The target is a DUF2605 domain-containing protein from Cyanobacteriota.

Target sequence: MFSSDLPEPDLLKTVLLPLLEDFQYWFGRSRSLLESEEITFLSQDQQADLLARVCQAQQEVMAAQALFNATDGQVGVETAALMPWHQLVTECWQVGMRLRTEKSRS

Starting nanobody, numbered sequentially: QWQLVESGGGLVQAGGSLRLSCTASGFTVSNALMGWYRQTAGNEREWVAFIYSGGFKLYADSVKGRFTISRDNAKNTVYLQMNSLKPEDTAVYYCAAEDKDLQGPSWGQGTPVTVSS

Backbone model:
């Protein structure tokens, strides 16, 4: 009896490729925000750290996209890598939401 | 004009279940990052679950295994199935969306959930 715990390569392309595109989009937007806005509720060091983490994550996603494409979907991304990226997306989203709220008070 | 309308909140005993619904208008939920946040008084909103445009789902550790996010594209609706509810799940639950073609995320008005011991 053949048993496979690994997803088929076409299922990886169907699920993973759109997810990598989403991460690239959200990190790009977050980088643009952090480069163009003064985030008044963050210290300069906190904002620089967040920007550095976003830039690093953006590069990691680009590398994963390139590897996935170069291997025709045979090499996926470990689940352990996805959670840190997601947590960073949510961190940036919360910063953006708070920034809009504080600007409306001025 | 786009909107998010949450429903399904209420009062429930610990160990019970609720299903929250979030119906979107003005955009398509499958083109957006959809999620649920919750908020207790005096605290910032805390993420609960996200569903990415391709269908990938992620959960906060505090709800993993108990909550399930899902999407019905035909009804343009996202659900949060909440099982094994605990008093610490008491909060106002917000549906959140950010469509790639729109500026910034948007929230619904929230639906309160109270879990009594």
């Amino acid at each position: 009896m053949f048993s496979s715990d690994l997803p088929e390569p076409d299922l990886l392309k169907t699920v993973l490729l759109p997810l990598l595109e989403d991460f690239q989009y959200w990190f790009g937007r977050s980088r643009s925000l952090l480069e163009s806005e003064e985030i008044t509720f963050l210290s300069q060091d906190q904002q620089a750290d967040l920007l550095a983490r976003v830039c690093q994550a953006q590069q990691e996603v680009m590398a994963a996209q390139a590897l996935f494409n170069a291997t025709d979907g045979q090499v996926g991304v470990e689940t352990a890598a996805l959670m840190p990226w997601h947590q960073l997306v949510t961190e940036c989203w919360q910063v953006g939401m708070r920034l809009r709220t504080e600007k409306s008070r001025s | 004009q786009w909107q998010l309308v949450e429903s399904g909140g209420g009062l429930v005993q610990a160990g019970g279940s609720l299903r929250l619904s979030c119906t979107a208008s003005g955009f398509t939920v499958s083109n957006a990052l959809m999620g649920w946040y919750r908020q207790t008084a005096g605290n910032e909103r805390e993420w609960v679950a996200f569903i990415y445009s391709g269908g990938f789902k992620l959960y906060a550790d505090s709800v993993k295994g108990r909550f399930t996010i899902s999407r019905d594209n035909a009804k343009n609706t996202v659900y949060l199935q909440m099982n094994s509810l605990k008093p610490e799940d008491t909060a106002v639950y917000y549906c959140a969306a950010e469509d790639k073609d729109l500026q910034g995320p948007s929230w619904g008005q929230g639906t309160p959930v109270t879990v009594s011991s």

All structures and binding effects here come from computation, not measurement.

## Variant 1

What do Y52I, F56M and E98D do to the starting nanobody?

They are predicted to weaken binding and are dropped. Binder Y52 originally hydrogen-bonds to target H86, F56 covers target L19 and L82, and E98 forms a salt bridge with target R29. The variant cannot be placed reliably, but losing two aromatic rings may loosen the fit.

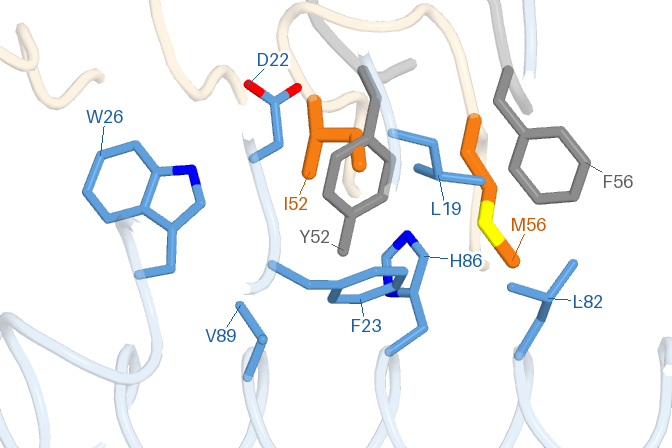
Y52I and F56M near target L19, L82 and H86, with old side chains gray, new ones orange and target residues blue. Each close-up shows one of several predicted models, with close polar atoms joined by dashes; only those that persist from model to model count as bonds in the text.

## Variant 2

How does the starting nanobody respond to L58F and P105I?

It is predicted to bind far better, and this becomes the parent sequence. Where leucine meets only target H86, F58 also reaches L19, F23, L82 and M83. I105 keeps target W93 and M97, adds G96 and makes a backbone hydrogen bond to R100. Either mutation could help by burying more nonpolar surface.

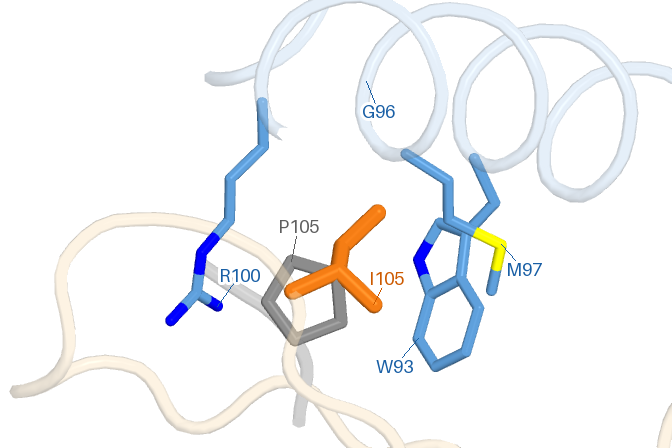
P105I beside target W93, G96, M97 and R100.

## Variant 3

Do K57T, E98D and D99S matter?

Predicted affinity hardly moves, so the parent sequence stays. Binder position 57 has no steady contact either way. The shorter D98 still pairs with target R29, and S99 keeps a backbone hydrogen bond to it, which may explain the tolerance.

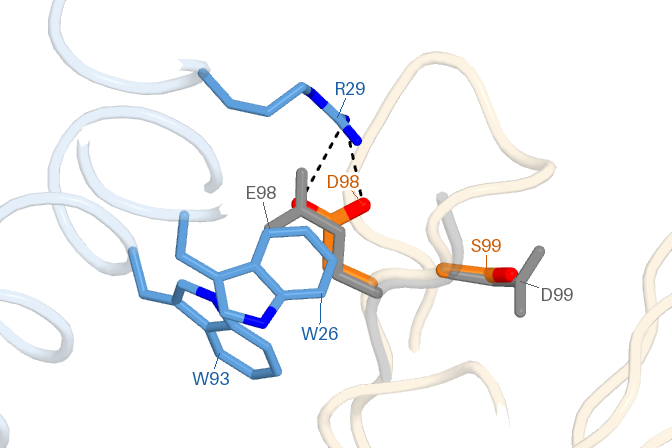
E98D and D99S near target W26, R29 and W93.

## Variant 4

What follows from F50R with Y52I?

The pair is expected to reduce affinity sharply and is discarded. In the parent sequence, F50 lies against target H86, T90 and W93, and Y52 against L19, D22, F23 and H86. No dependable structure emerges, though burying arginine's charge where a ring sat is plausibly costly.

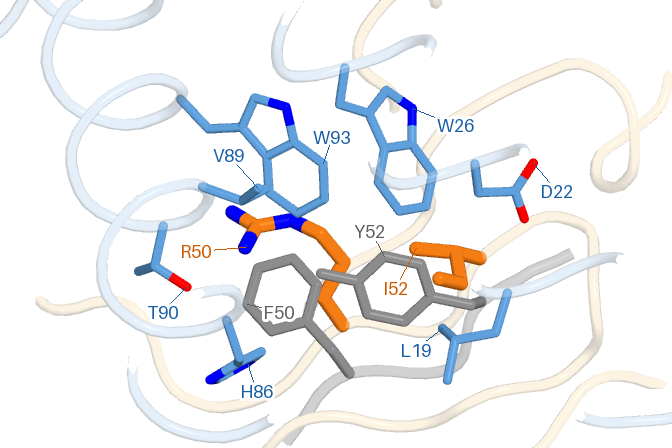
F50R and Y52I near target L19, H86 and W93.

## Variant 5

How do F50Y, F58L and I105V fare together?

They are computed to be highly unfavorable and are not kept. Reverting binder F58 removes the ring spanning target L19, F23 and M83, valine offers less surface to target W93 and M97, and tyrosine adds a hydroxyl to accommodate. With no trustworthy pose, the cause remains open.

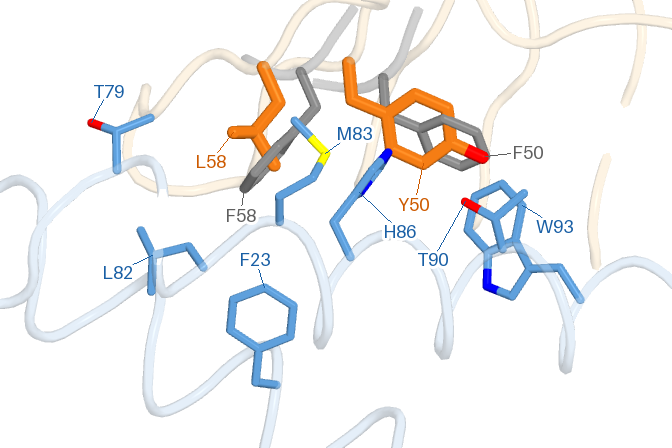
F58L and F50Y near target F23, M83, H86 and W93.

## Variant 6

What happens when S53P accompanies E98D?

The computed effect is neutral, leaving the parent sequence in place. Proline gives up serine's hydrogen bonds to target D22 but rests against D22 and W26, perhaps an even trade. Binder D98 preserves the salt bridge to target R29.

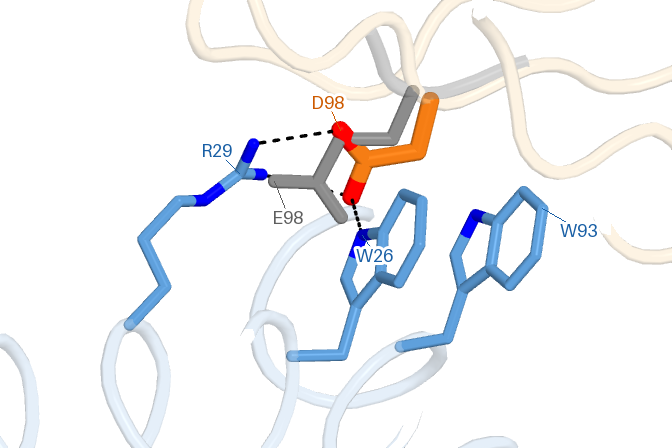
E98D beside target W26, R29 and W93.

## Variant 7

Would L33V, S53Y and D99E help or hurt?

They are expected to hurt and are set aside. The shorter V33 keeps target W93 but loses W26. Y53 forfeits the hydrogen bonds to target D22, and E99 the one to target R29. Binder E98 also loses its salt bridge, so several losses probably add up.

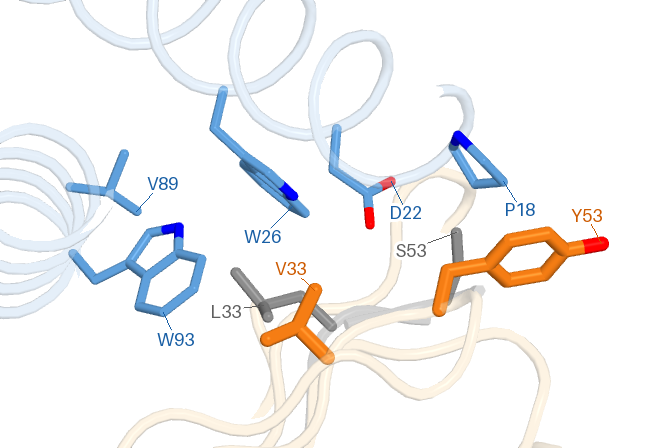
L33V and S53Y near target D22, W26 and W93.

## Variant 8

What is the effect of Y52S, A96I and K100R?

This variant is predicted to bind much worse and is dropped. Serine cannot fill tyrosine's space between target L19, F23 and H86, and isoleucine may crowd target W93, which binder A96 already touches. Both ideas are tentative, since the variant's placement is uncertain.

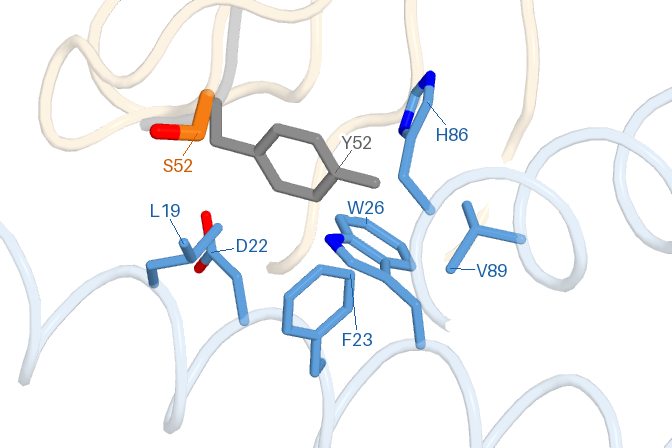
Y52S laid onto the parent's pose, near target L19, F23 and H86.

## Variant 9

Where do Y52D, F58P and G104S lead?

They are predicted to weaken binding greatly, so the parent sequence stands. D52 still hydrogen-bonds to target H86 but loses the ring's packing, P58 only grazes target T90, and S104 has no lasting contact. The binder shifts, and its W47 leaves target M83 and H86. The hydrogen bond apparently cannot hold this region in place alone.

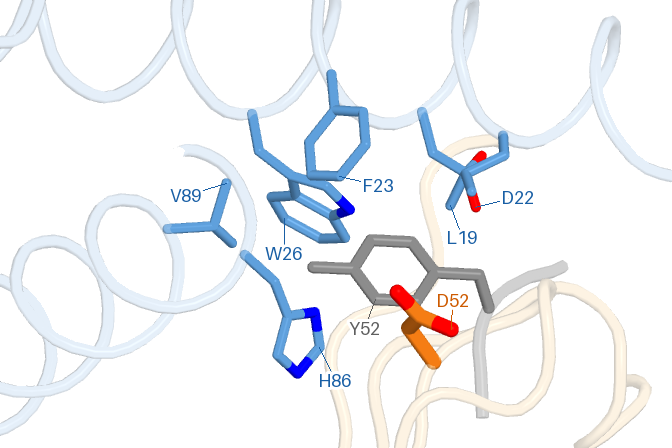
Y52D among target L19, D22, F23 and H86.

## Variant 10

What about two arginines, Y52R and E98R?

They are computed to be strongly unfavorable and are rejected. Binder Y52's ring is gone, and position 98 now carries the same charge as its former partner, target R29. Repulsion is a reasonable guess, but there is no reliable pose to confirm it.

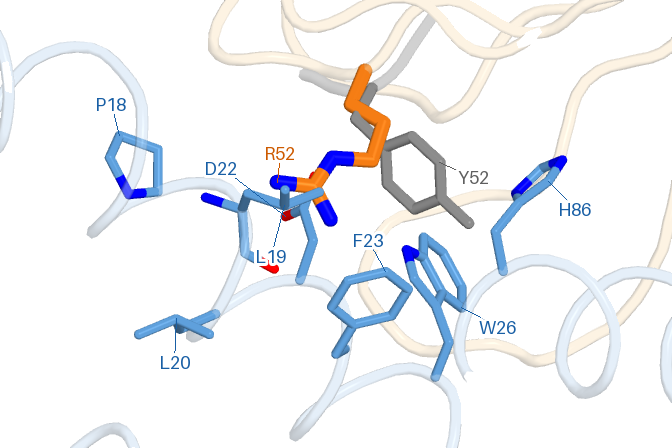
Y52R laid onto the parent's pose, near target L19, D22 and H86.

## Variant 11

How do F58M and I105W compare with the parent sequence?

They are expected to reduce affinity and are not adopted. W105 retains isoleucine's contacts, whereas M58 holds target M83 and H86 but loses L19, F23 and L82. That suggests position 58 as the cause, although bulky tryptophan could contribute to contacts lost elsewhere.

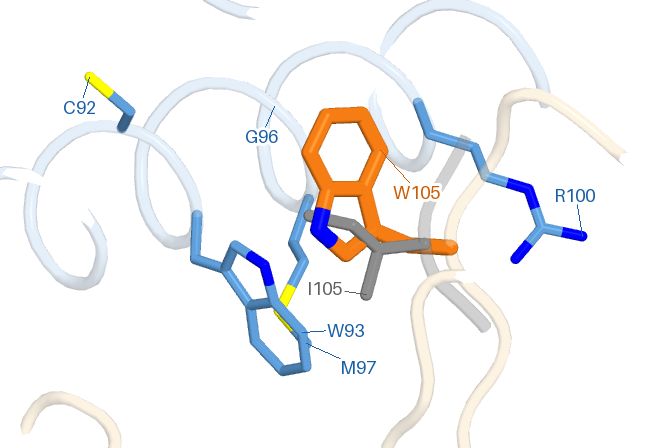
I105W beside target W93, G96, M97 and R100.

## Variant 12

Does pairing E98D with Q103G change anything?

Binding is predicted to stay about level, and the parent sequence is retained. D98 again pairs with target R29. Binder Q103 only brushes target R29 and R100, so its side chain seems dispensable.

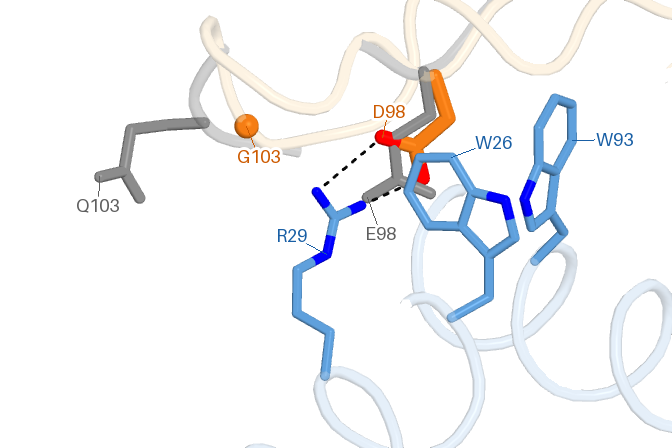
E98D and Q103G near target W26, R29 and W93.

## Variant 13

What comes of S53P with I105T?

The variant is predicted to bind worse and is left behind. The smaller, polar T105 keeps target M97 but loses W93, G96 and the backbone bond to R100. P53 touches target D22 and was tolerated in variant 6, making threonine the likelier cause.

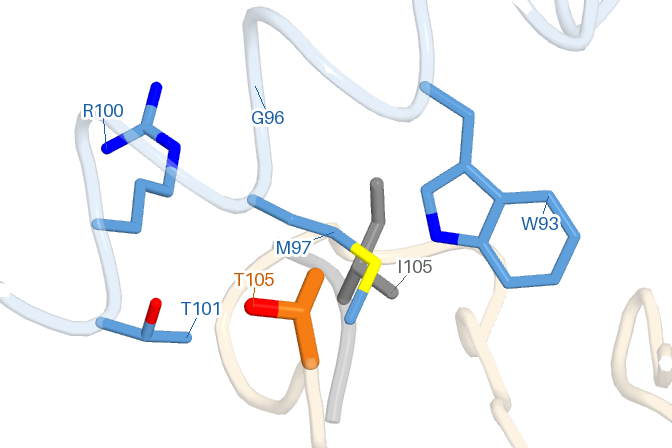
I105T beside target W93, M97 and R100.

## Variant 14

How does binding respond to L33M, F58N and G104E?

These mutations are expected to hurt considerably and are discarded. M33 keeps target W26 and W93, and E104 remains peripheral. N58 abandons the patch around target F23 and M83 for a hydrogen bond to T90, probably a poor exchange for a buried ring.

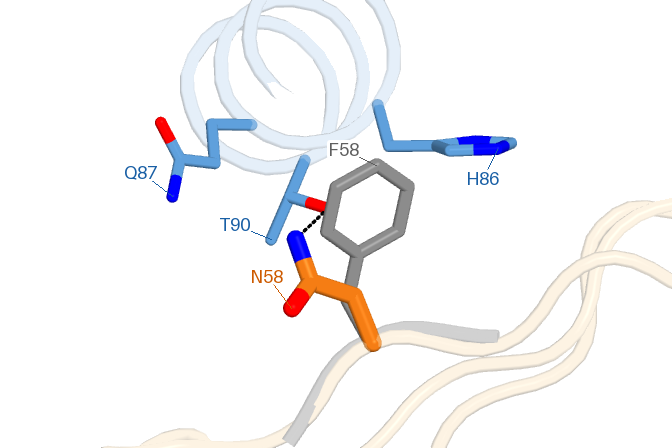
F58N near target H86, Q87 and T90, with the old binder laid onto the new pose.

## Variant 15

What do Q103F and I105A bring?

They are computed to be unfavorable, so the parent sequence remains. A105 still touches target W93 and M97 but loses G96 and the backbone bond to R100. F103 gains its own backbone bond to target R100, seemingly too little to offset the smaller side chain at 105.

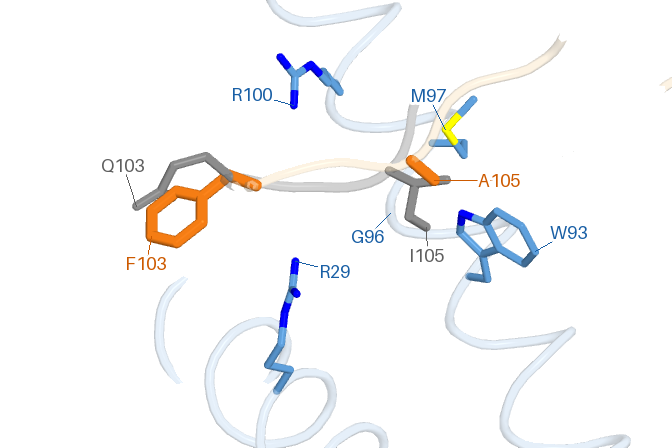
I105A and Q103F near target R29, W93, M97 and R100.

## Variant 16

What results from S53P, G54S and Q103G?

They are expected to enhance affinity, and all are carried forward. Where glycine barely reaches the target, S54 lies against target P18 and L19 and hydrogen-bonds to D22, replacing the bonds given up at binder position 53. P53 rests on target D22 and W26. Since S53P and Q103G each appeared in neutral variants, G54S may be the main contributor, though it is never tested alone.

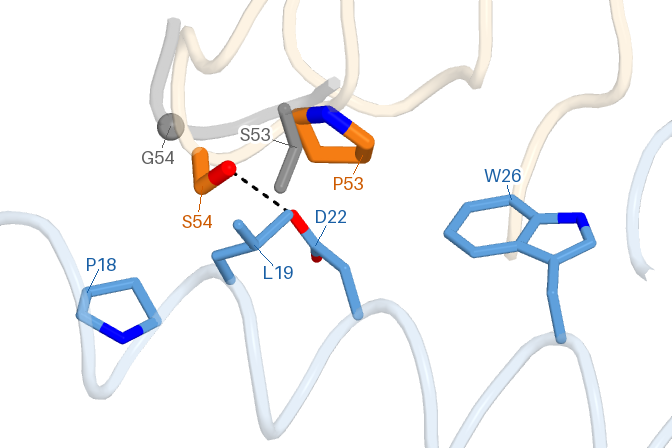
G54S and S53P beside target P18, L19, D22 and W26.

## What the target wants

The best design is variant 16, which carries S53P, G54S, L58F, Q103G and P105I and is predicted to bind far better than the start.

Final sequence: QWQLVESGGGLVQAGGSLRLSCTASGFTVSNALMGWYRQTAGNEREWVAFIYPSGFKFYADSVKGRFTISRDNAKNTVYLQMNSLKPEDTAVYYCAAEDKDLGGISWGQGTPVTVSS

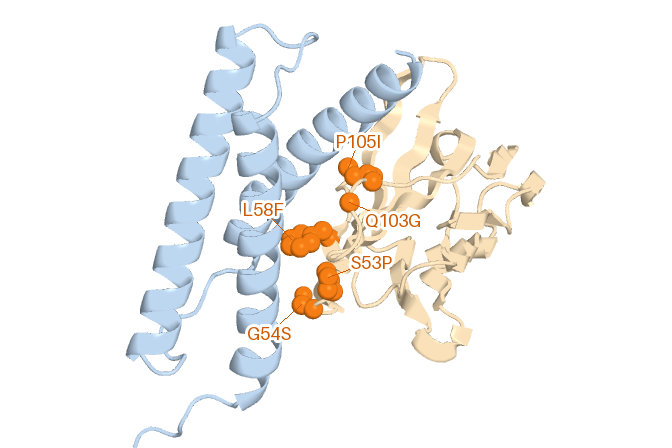
The final complex, with the target pale blue, the binder pale orange and side chains that differ from the start as orange spheres.

The predictions favor aromatic binder residues F50, Y52, F56 and F58 over the helical target surface around L19, F23, L82, M83 and H86. They also favor a sizeable aliphatic residue, isoleucine, at binder position 105 against target W93 and M97, with binder L33 spanning target W26 and W93.

Around this core, the preferred designs have an acid of either length at binder position 98 for target R29, and a small hydrogen-bonding residue at 53 or 54 for target D22, with P53 beside S54 in the best design.

Although mutations always came in groups, the predictions argue against removing the rings at binder positions 52 and 58, placing arginine at 50 or 98, putting a bulky residue at 53, or making 105 small or polar.